Scientist: The target is an isomerase from Pedobacter cryoconitis, possibly just one domain of it: MQTIEESITQYGKAWSTKGLENIKMALKNCWTPVSTYVDTQNDMITGIDDLAAHINELHEQTPGNKLQQLSKVDHHHNSGRFSWEFTGPDGKKIPGMDFLEFNDQNQITSIVGFFGPFTDL

The starting minibinder is: MDEELAKYFSPAQVEQLRRIRETLREEGATPEAKERARRQLKGLEFLAYVNEYVDEEERRRRRRR

This is the structural model for those sequences.
């Protein structure tokens, strides 16, 4: 059984993979048909096929983008978090973080993404 | 395209937006060309949000100095 760290690595690989079928294959072991993805810019997306289509569209829409994991996954009680950075085609960067939940098989069941650093008090 | 978002575009992105709008208005454009134009538009909107963040972060840094 893979670890949650390995599942997050596979998840990150999907975002750096070109081609719809290749993206689906990268998600196969870390995502499920009922898993959900939502972020600041996108309404909820359910399942492997729809998330893969979204990732494929992002690559087509922003050629040369880079999405890189910046932290280890910090987790407890089937929930976790990690940070990342998006770099656009022109080199402009925005940091972010994901909150995630995962099942006892370490498949990711939900991702809630946040753009930008925490807002200061 | 929201006018506020357009202010964050580079010259190349402004030209890309112009071409996208022409394609979407064109009666002779194929359905495939229009669909590509719609995807490109969504990508520009996302990049505009990234640019907005960068501009706001620069303003925050200046205020702290």

Colleague: Every structure and effect here is computed, and none has been confirmed by experiment.

Scientist: Is Tyr49Leu in the binder bad news for binding?

Colleague: No, the prediction is neutral. Tyr49, in the binder's third helix, rests against the target's Gln41, which leucine hardly reaches. That contact seems to matter little, and the starting design remains the current lead.

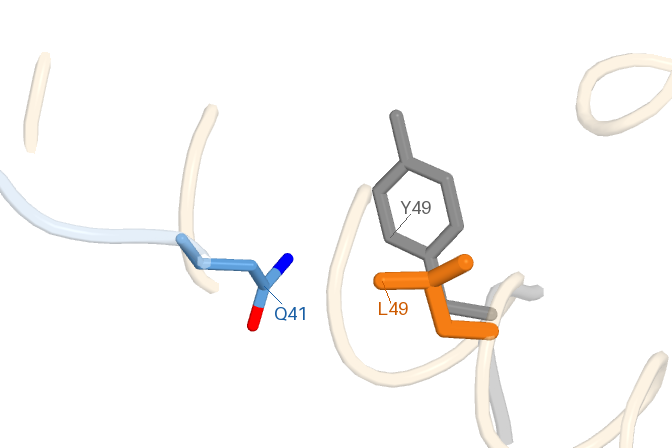
Tyr49Leu beside the target's Gln41, with the old side chain gray, the new one orange and target residues blue. These views use one predicted model apiece and draw its polar contacts as dashes; the text counts only contacts that most of the models share.

Scientist: Do Lys42Arg, Tyr49Lys and Tyr53His together weaken binding?

Colleague: No, predicted binding looks unaffected. Arg42 forms a salt bridge with the target's Glu57, where lysine only grazed the surface. Lys49 mostly lets go of the target's Gln41, and His53 meets its Thr40 instead of Ile94, Pro95 and Pro117. The whole binder shifts, so gains may offset losses. None of these changes is kept.

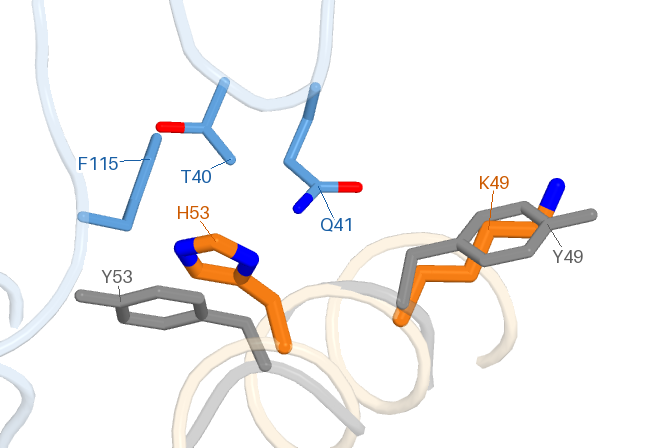
Tyr53His and Tyr49Lys near the target's Thr40, Gln41 and Phe115, with the old binder laid onto the new pose.

Scientist: Pick the word for binding with Lys42Gln: stronger or weaker?

Colleague: Neither; it is predicted to be about equal. Lysine skims the target's Asn42 and Gln61, and glutamine skims its Asn42 and His54. Neither takes hold, and Lys42 stays.

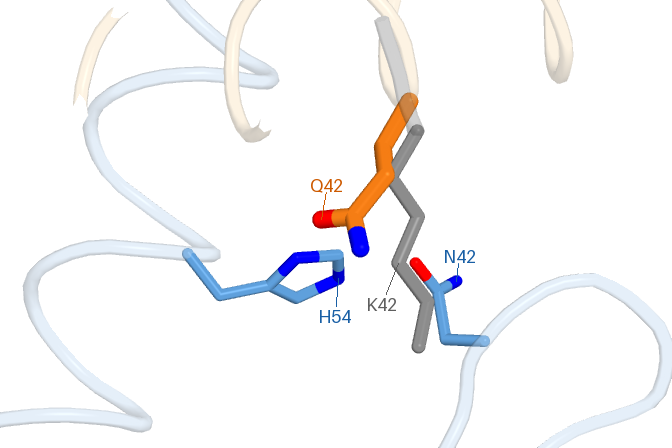
Lys42Gln near the target's Asn42 and His54, with the old binder laid onto the new pose.

Scientist: Is Val54Leu bad news?

Colleague: Yes, predicted binding suffers. Val54, further along the third helix, lies against the target's Lys92. The leucine variant has no reliable placement on the target, so it is only a guess that the longer side chain fits poorly. Valine stays.

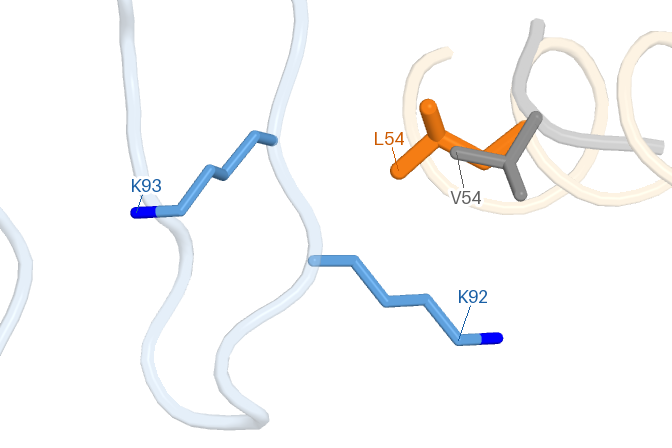
Val54Leu beside the target's Lys92 and Lys93.

Scientist: Does Glu35Lys weaken binding?

Colleague: No, it is predicted to strengthen it. Glu35, early in the third helix, has no lasting contact, whereas lysine forms a salt bridge with Asp50 on a target helix. Reversing the charge plausibly suits that acidic neighborhood. This becomes the current lead.

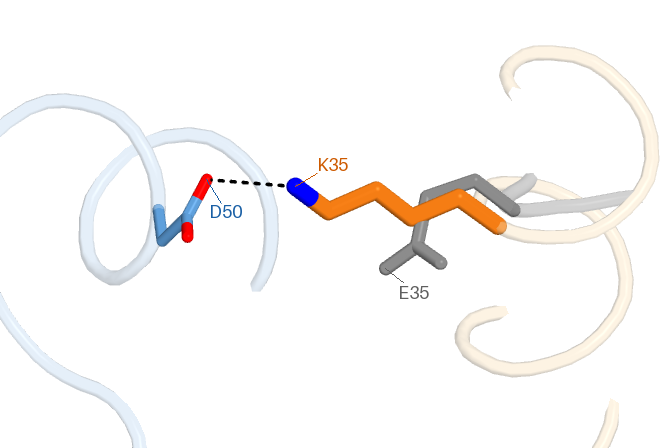
Glu35Lys and the target's Asp50, with the old binder laid onto the new pose.

Scientist: With Tyr53Phe, is binding stronger or weaker?

Colleague: About equal, by prediction. Both rings lie against the target's Ile94, Pro95 and Pro117, so the hydroxyl appears dispensable on this nonpolar patch. The current lead keeps tyrosine.

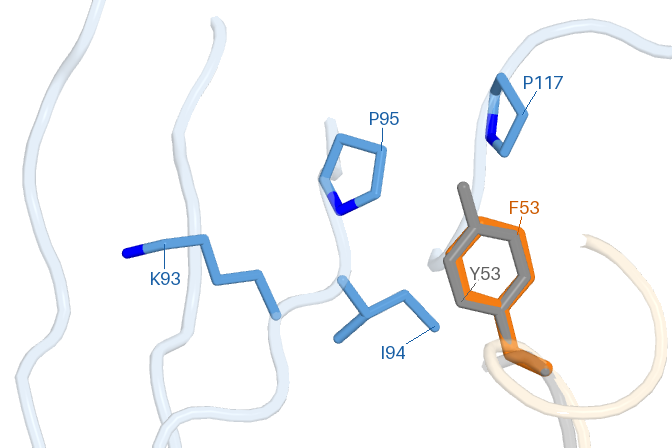
Tyr53Phe among the target's Lys93, Ile94, Pro95 and Pro117.

Scientist: Does Glu45Gly spell trouble?

Colleague: Yes, predicted binding falls sharply. Glu45 only brushes the target's Gln41, yet the variant has no dependable pose. The contacts don't explain that. Glycine's flexibility may destabilize the third helix, which carries the interface. Glu45 stays.

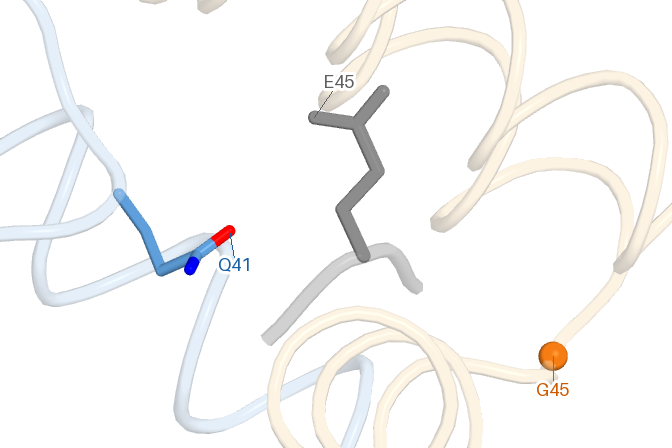
Glu45Gly near the target's Gln41, with the variant laid onto the earlier design's pose.

Scientist: Does Lys35Leu weaken binding?

Colleague: No, modelled binding looks unaffected. The salt bridge to the target's Asp50 disappears, and leucine finds no lasting partner. So the earlier gain may owe more to removing glutamate's negative charge than to forming the bridge. Lys35 is retained.

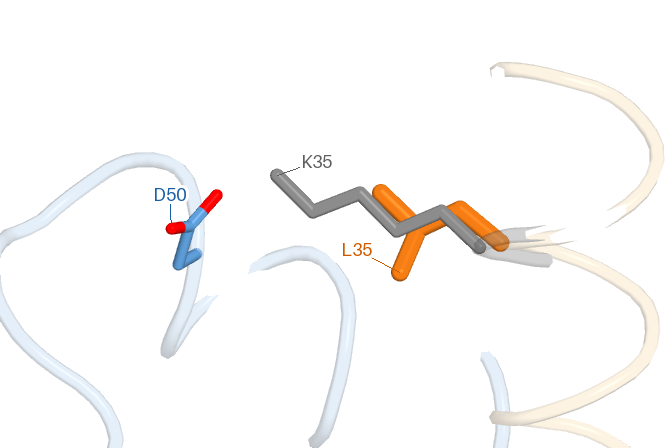
Lys35Leu near the target's Asp50.

Scientist: Take Gln40Glu, Phe46Ala and Tyr53Pro together: stronger or weaker?

Colleague: Far weaker, in the prediction. In the current lead, Gln40 touches the target's Glu57, Phe46 nestles against its Leu58, Phe86 and Phe115, and Tyr53 covers its Ile94, Pro95 and Pro117. The variant has no trustworthy pose. Glutamate could repel Glu57, alanine removes a large hydrophobic ring, and proline can disrupt a helix, but the blame can't be divided. All are discarded.

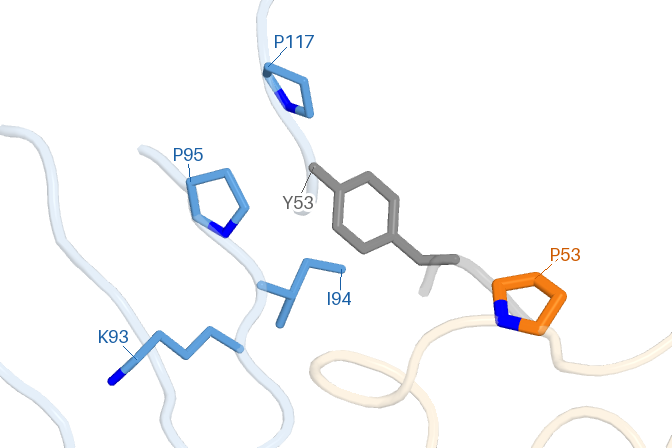
Tyr53Pro near the target's Lys93, Ile94, Pro95 and Pro117, with the variant laid onto the earlier design's pose.

Scientist: Is Phe46Tyr bad news for binding?

Colleague: Yes, binding is expected to suffer. Phe46 sits against the target's hydrophobic Leu58, Phe86 and Phe115, and with tyrosine the binder's placement becomes uncertain. Perhaps the hydroxyl lacks room, or is costly to bury without a partner. Phenylalanine stays.

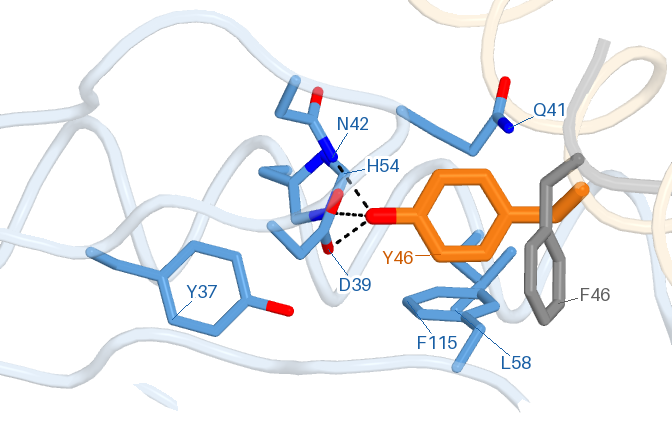
Phe46Tyr with nearby target residues, including Gln41, His54, Leu58 and Phe115.

Scientist: Does Tyr53Lys weaken binding?

Colleague: Yes, it is predicted to. Lysine still touches the target's Ile94 but gives up Pro95 and Pro117. Elsewhere, the binder's Lys35 loses its bridge to the target's Asp50, while its Arg64 gains one to the target's Asp120. A flexible, charged chain probably covers this patch less well than a ring. The change is dropped.

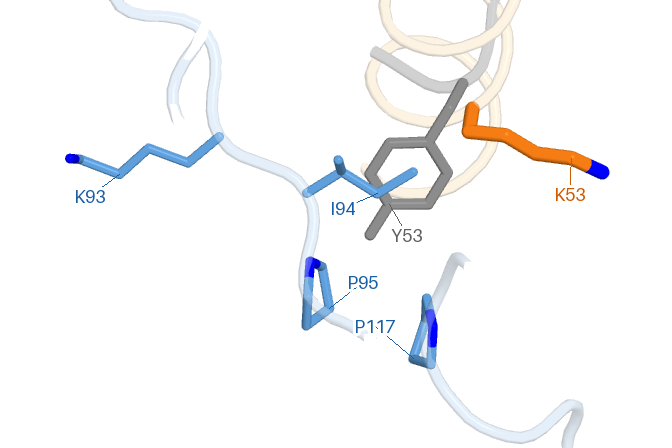
Tyr53Lys beside the target's Lys93, Ile94, Pro95 and Pro117.

Scientist: Which word fits binding with Gln40His, stronger or weaker?

Colleague: Weaker, as modelled. Gln40 leans on the target's Glu57, while histidine instead touches its Gln61 and hydrogen-bonds to it. The new bond apparently doesn't make up for leaving Glu57, and glutamine stays.

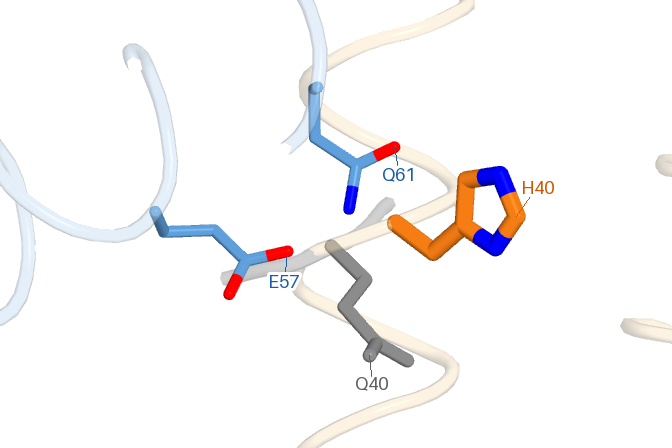
Gln40His near the target's Glu57 and Gln61.

Scientist: Is Arg39Gln bad news?

Colleague: Yes, predicted binding declines. In the current lead, Arg39 forms a salt bridge with the target's Asp50 and lies along its Ala53 and Glu57. Glutamine loses the bridge and scarcely reaches the others. Both length and positive charge probably help along this acidic helix, and arginine is kept.

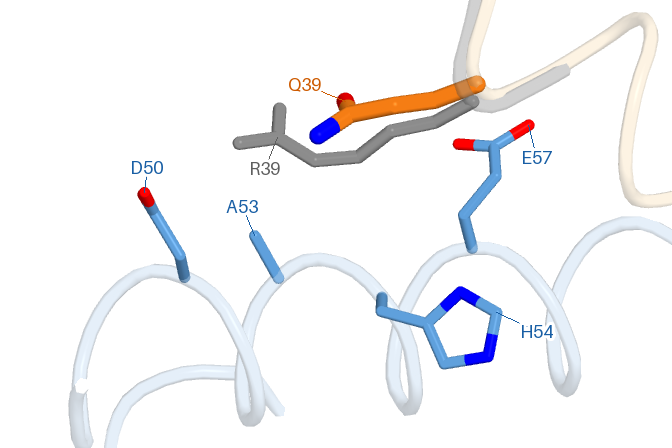
Arg39Gln near the target's Asp50, Ala53, His54 and Glu57.

Scientist: Does Tyr49Leu weaken binding now that Lys35 is in place?

Colleague: No, predicted binding again looks unaffected. Here Tyr49 touches the target's Gln41, Ile94 and Phe115. Leucine loses Ile94 but keeps the rest, while the binder's Gln40 gains hydrogen bonds to the target's Glu57 and Gln61. The position seems tolerant, and tyrosine remains.

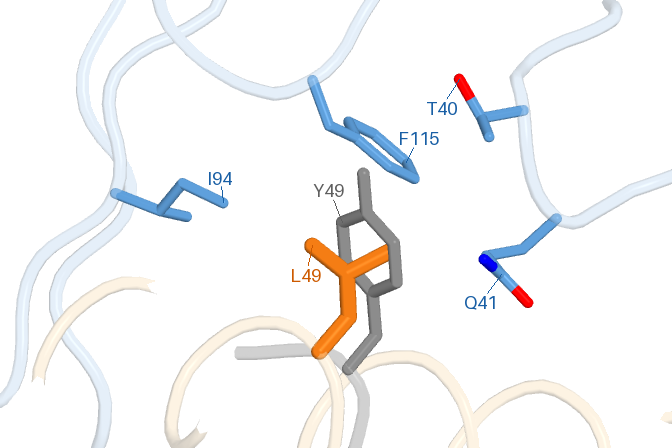
Tyr49Leu among the target's Thr40, Gln41, Ile94 and Phe115.

Scientist: And with Gln40Leu, is binding stronger or weaker?

Colleague: The prediction says weaker. Like histidine, leucine trades the target's Glu57 for its Gln61, and the binder's Arg39 also slips off the target's Ala53. A slender polar side chain may be the better neighbor for Glu57. Gln40 stays.

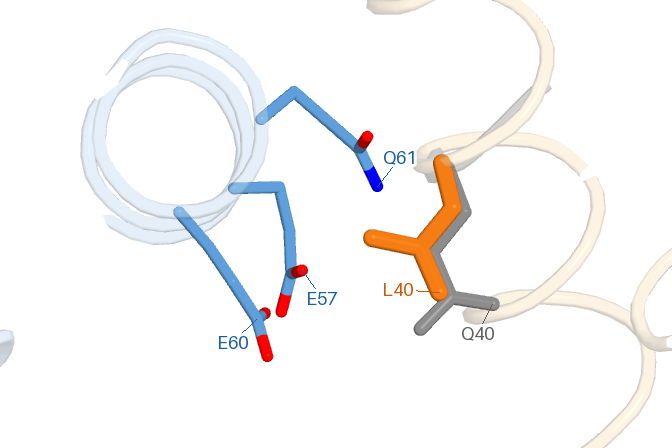
Gln40Leu near the target's Glu57, Glu60 and Gln61.

Scientist: Is Gly43Val bad news for binding?

Colleague: No, good news: predicted binding rises sharply. Gly43, a helical turn from the binder's Phe46, has almost no contact beyond a brush with the target's Gln61. Valine fits against the target's Glu57, Leu58 and Gln61, and the binder's Gln40 gains a hydrogen bond to Gln61 involving the backbone. Valine likely fills a gap and extends the hydrophobic contact around Leu58. This becomes the current lead.

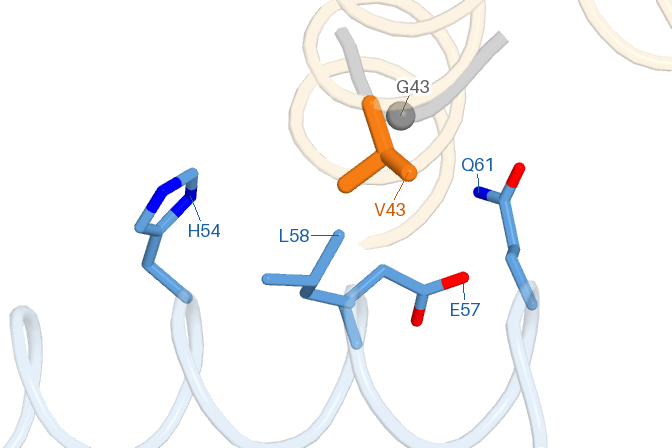
Gly43Val among the target's His54, Glu57, Leu58 and Gln61.

Scientist: Does Glu32Ala weaken binding?

Colleague: No, computed binding is about the same. Neither side chain holds any contact with the target from this spot near the start of the third helix. Glu32 is retained.

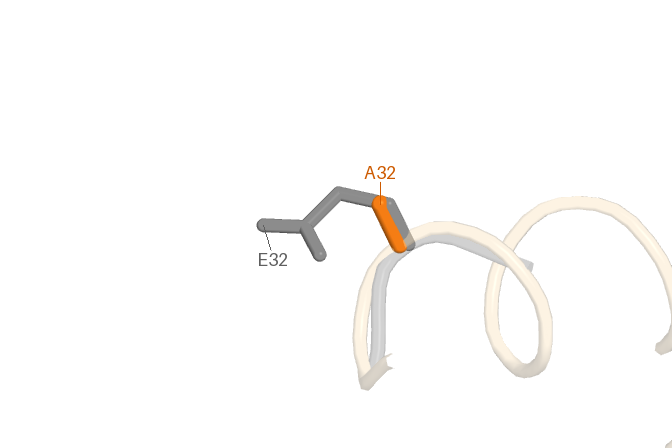
Glu32Ala, with no target residue close enough to be drawn.

Scientist: What about Arg25Ala, Arg36Asp and Lys42Ser together: stronger or weaker?

Colleague: Stronger, according to the prediction. Position 25, in the binder's second helix, stays clear of the target either way. Arg36 has salt bridges to the target's Glu57 and Glu60, whereas Asp36 loses them and puts a like charge near Glu57, which looks unfavorable. The binder's Ser42 hydrogen-bonds to the target's Asn42, which lysine only grazed, and the binder's Arg39 gains contact with the target's His54. The serine bond may help, but no change here is tested alone, so none can take the credit. All three are carried forward.

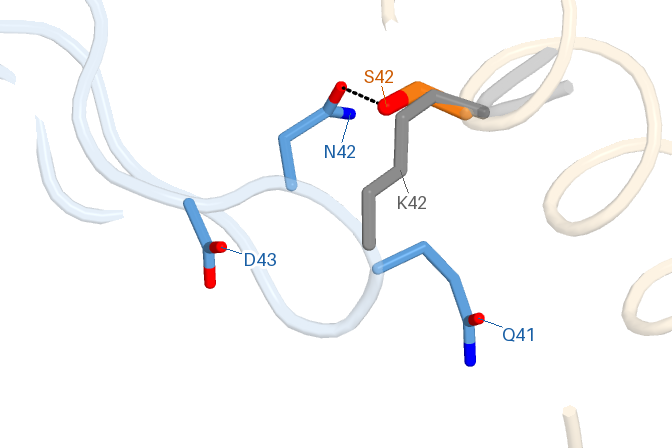
Lys42Ser near the target's Gln41, Asn42 and Asp43.

Scientist: Which design comes out best overall?

Colleague: The one from that step, carrying Arg25Ala, Glu35Lys, Arg36Asp, Lys42Ser and Gly43Val. It has a confidently modelled interface and is predicted to bind far better than the starting design: MDEELAKYFSPAQVEQLRRIRETLAEEGATPEAKKDARRQLSVLEFLAYVNEYVDEEERRRRRRR

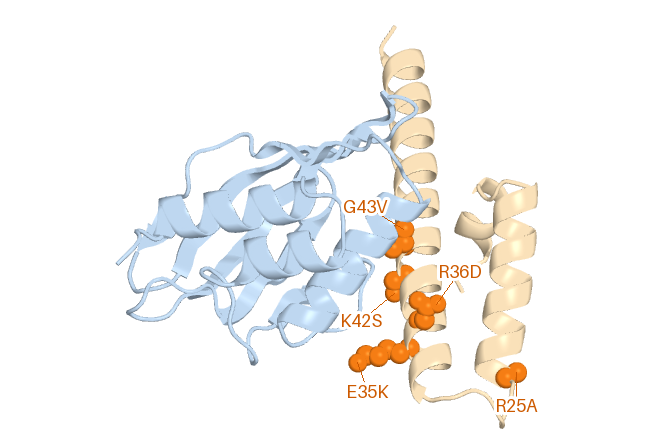
The whole final complex, with the target pale blue, the binder pale orange and the side chains that differ from the start as orange spheres.

Scientist: So what does this target want from a binder?

Colleague: The predictions favor a helix with a closely fitted hydrophobic face. On the binder, that means valine at 43 against the target's Glu57, Leu58 and Gln61, and phenylalanine at 46 against its Leu58, Phe86 and Phe115. Tyrosine or phenylalanine at 53 covers the target's Ile94, Pro95 and Pro117, and valine at 54 meets its Lys92. The binder's Leu47, Val50 and Asn51 also make contact, though they are never varied.

Facing the target's acidic helix, the predictions favor the binder's Arg39 and Gln40, with lysine or leucine at 35. Binder positions 32 and 49 look tolerant, and serine at 42 is supported only in combination.

As for what to avoid in the binder, they argue against glutamate at 35, glutamine at 39, histidine or leucine at 40, glycine at 43 or 45, tyrosine at 46, lysine at 53 and leucine at 54. Here, filling an apparent gap brings a large predicted gain, while an extra salt bridge or hydrogen bond guarantees nothing.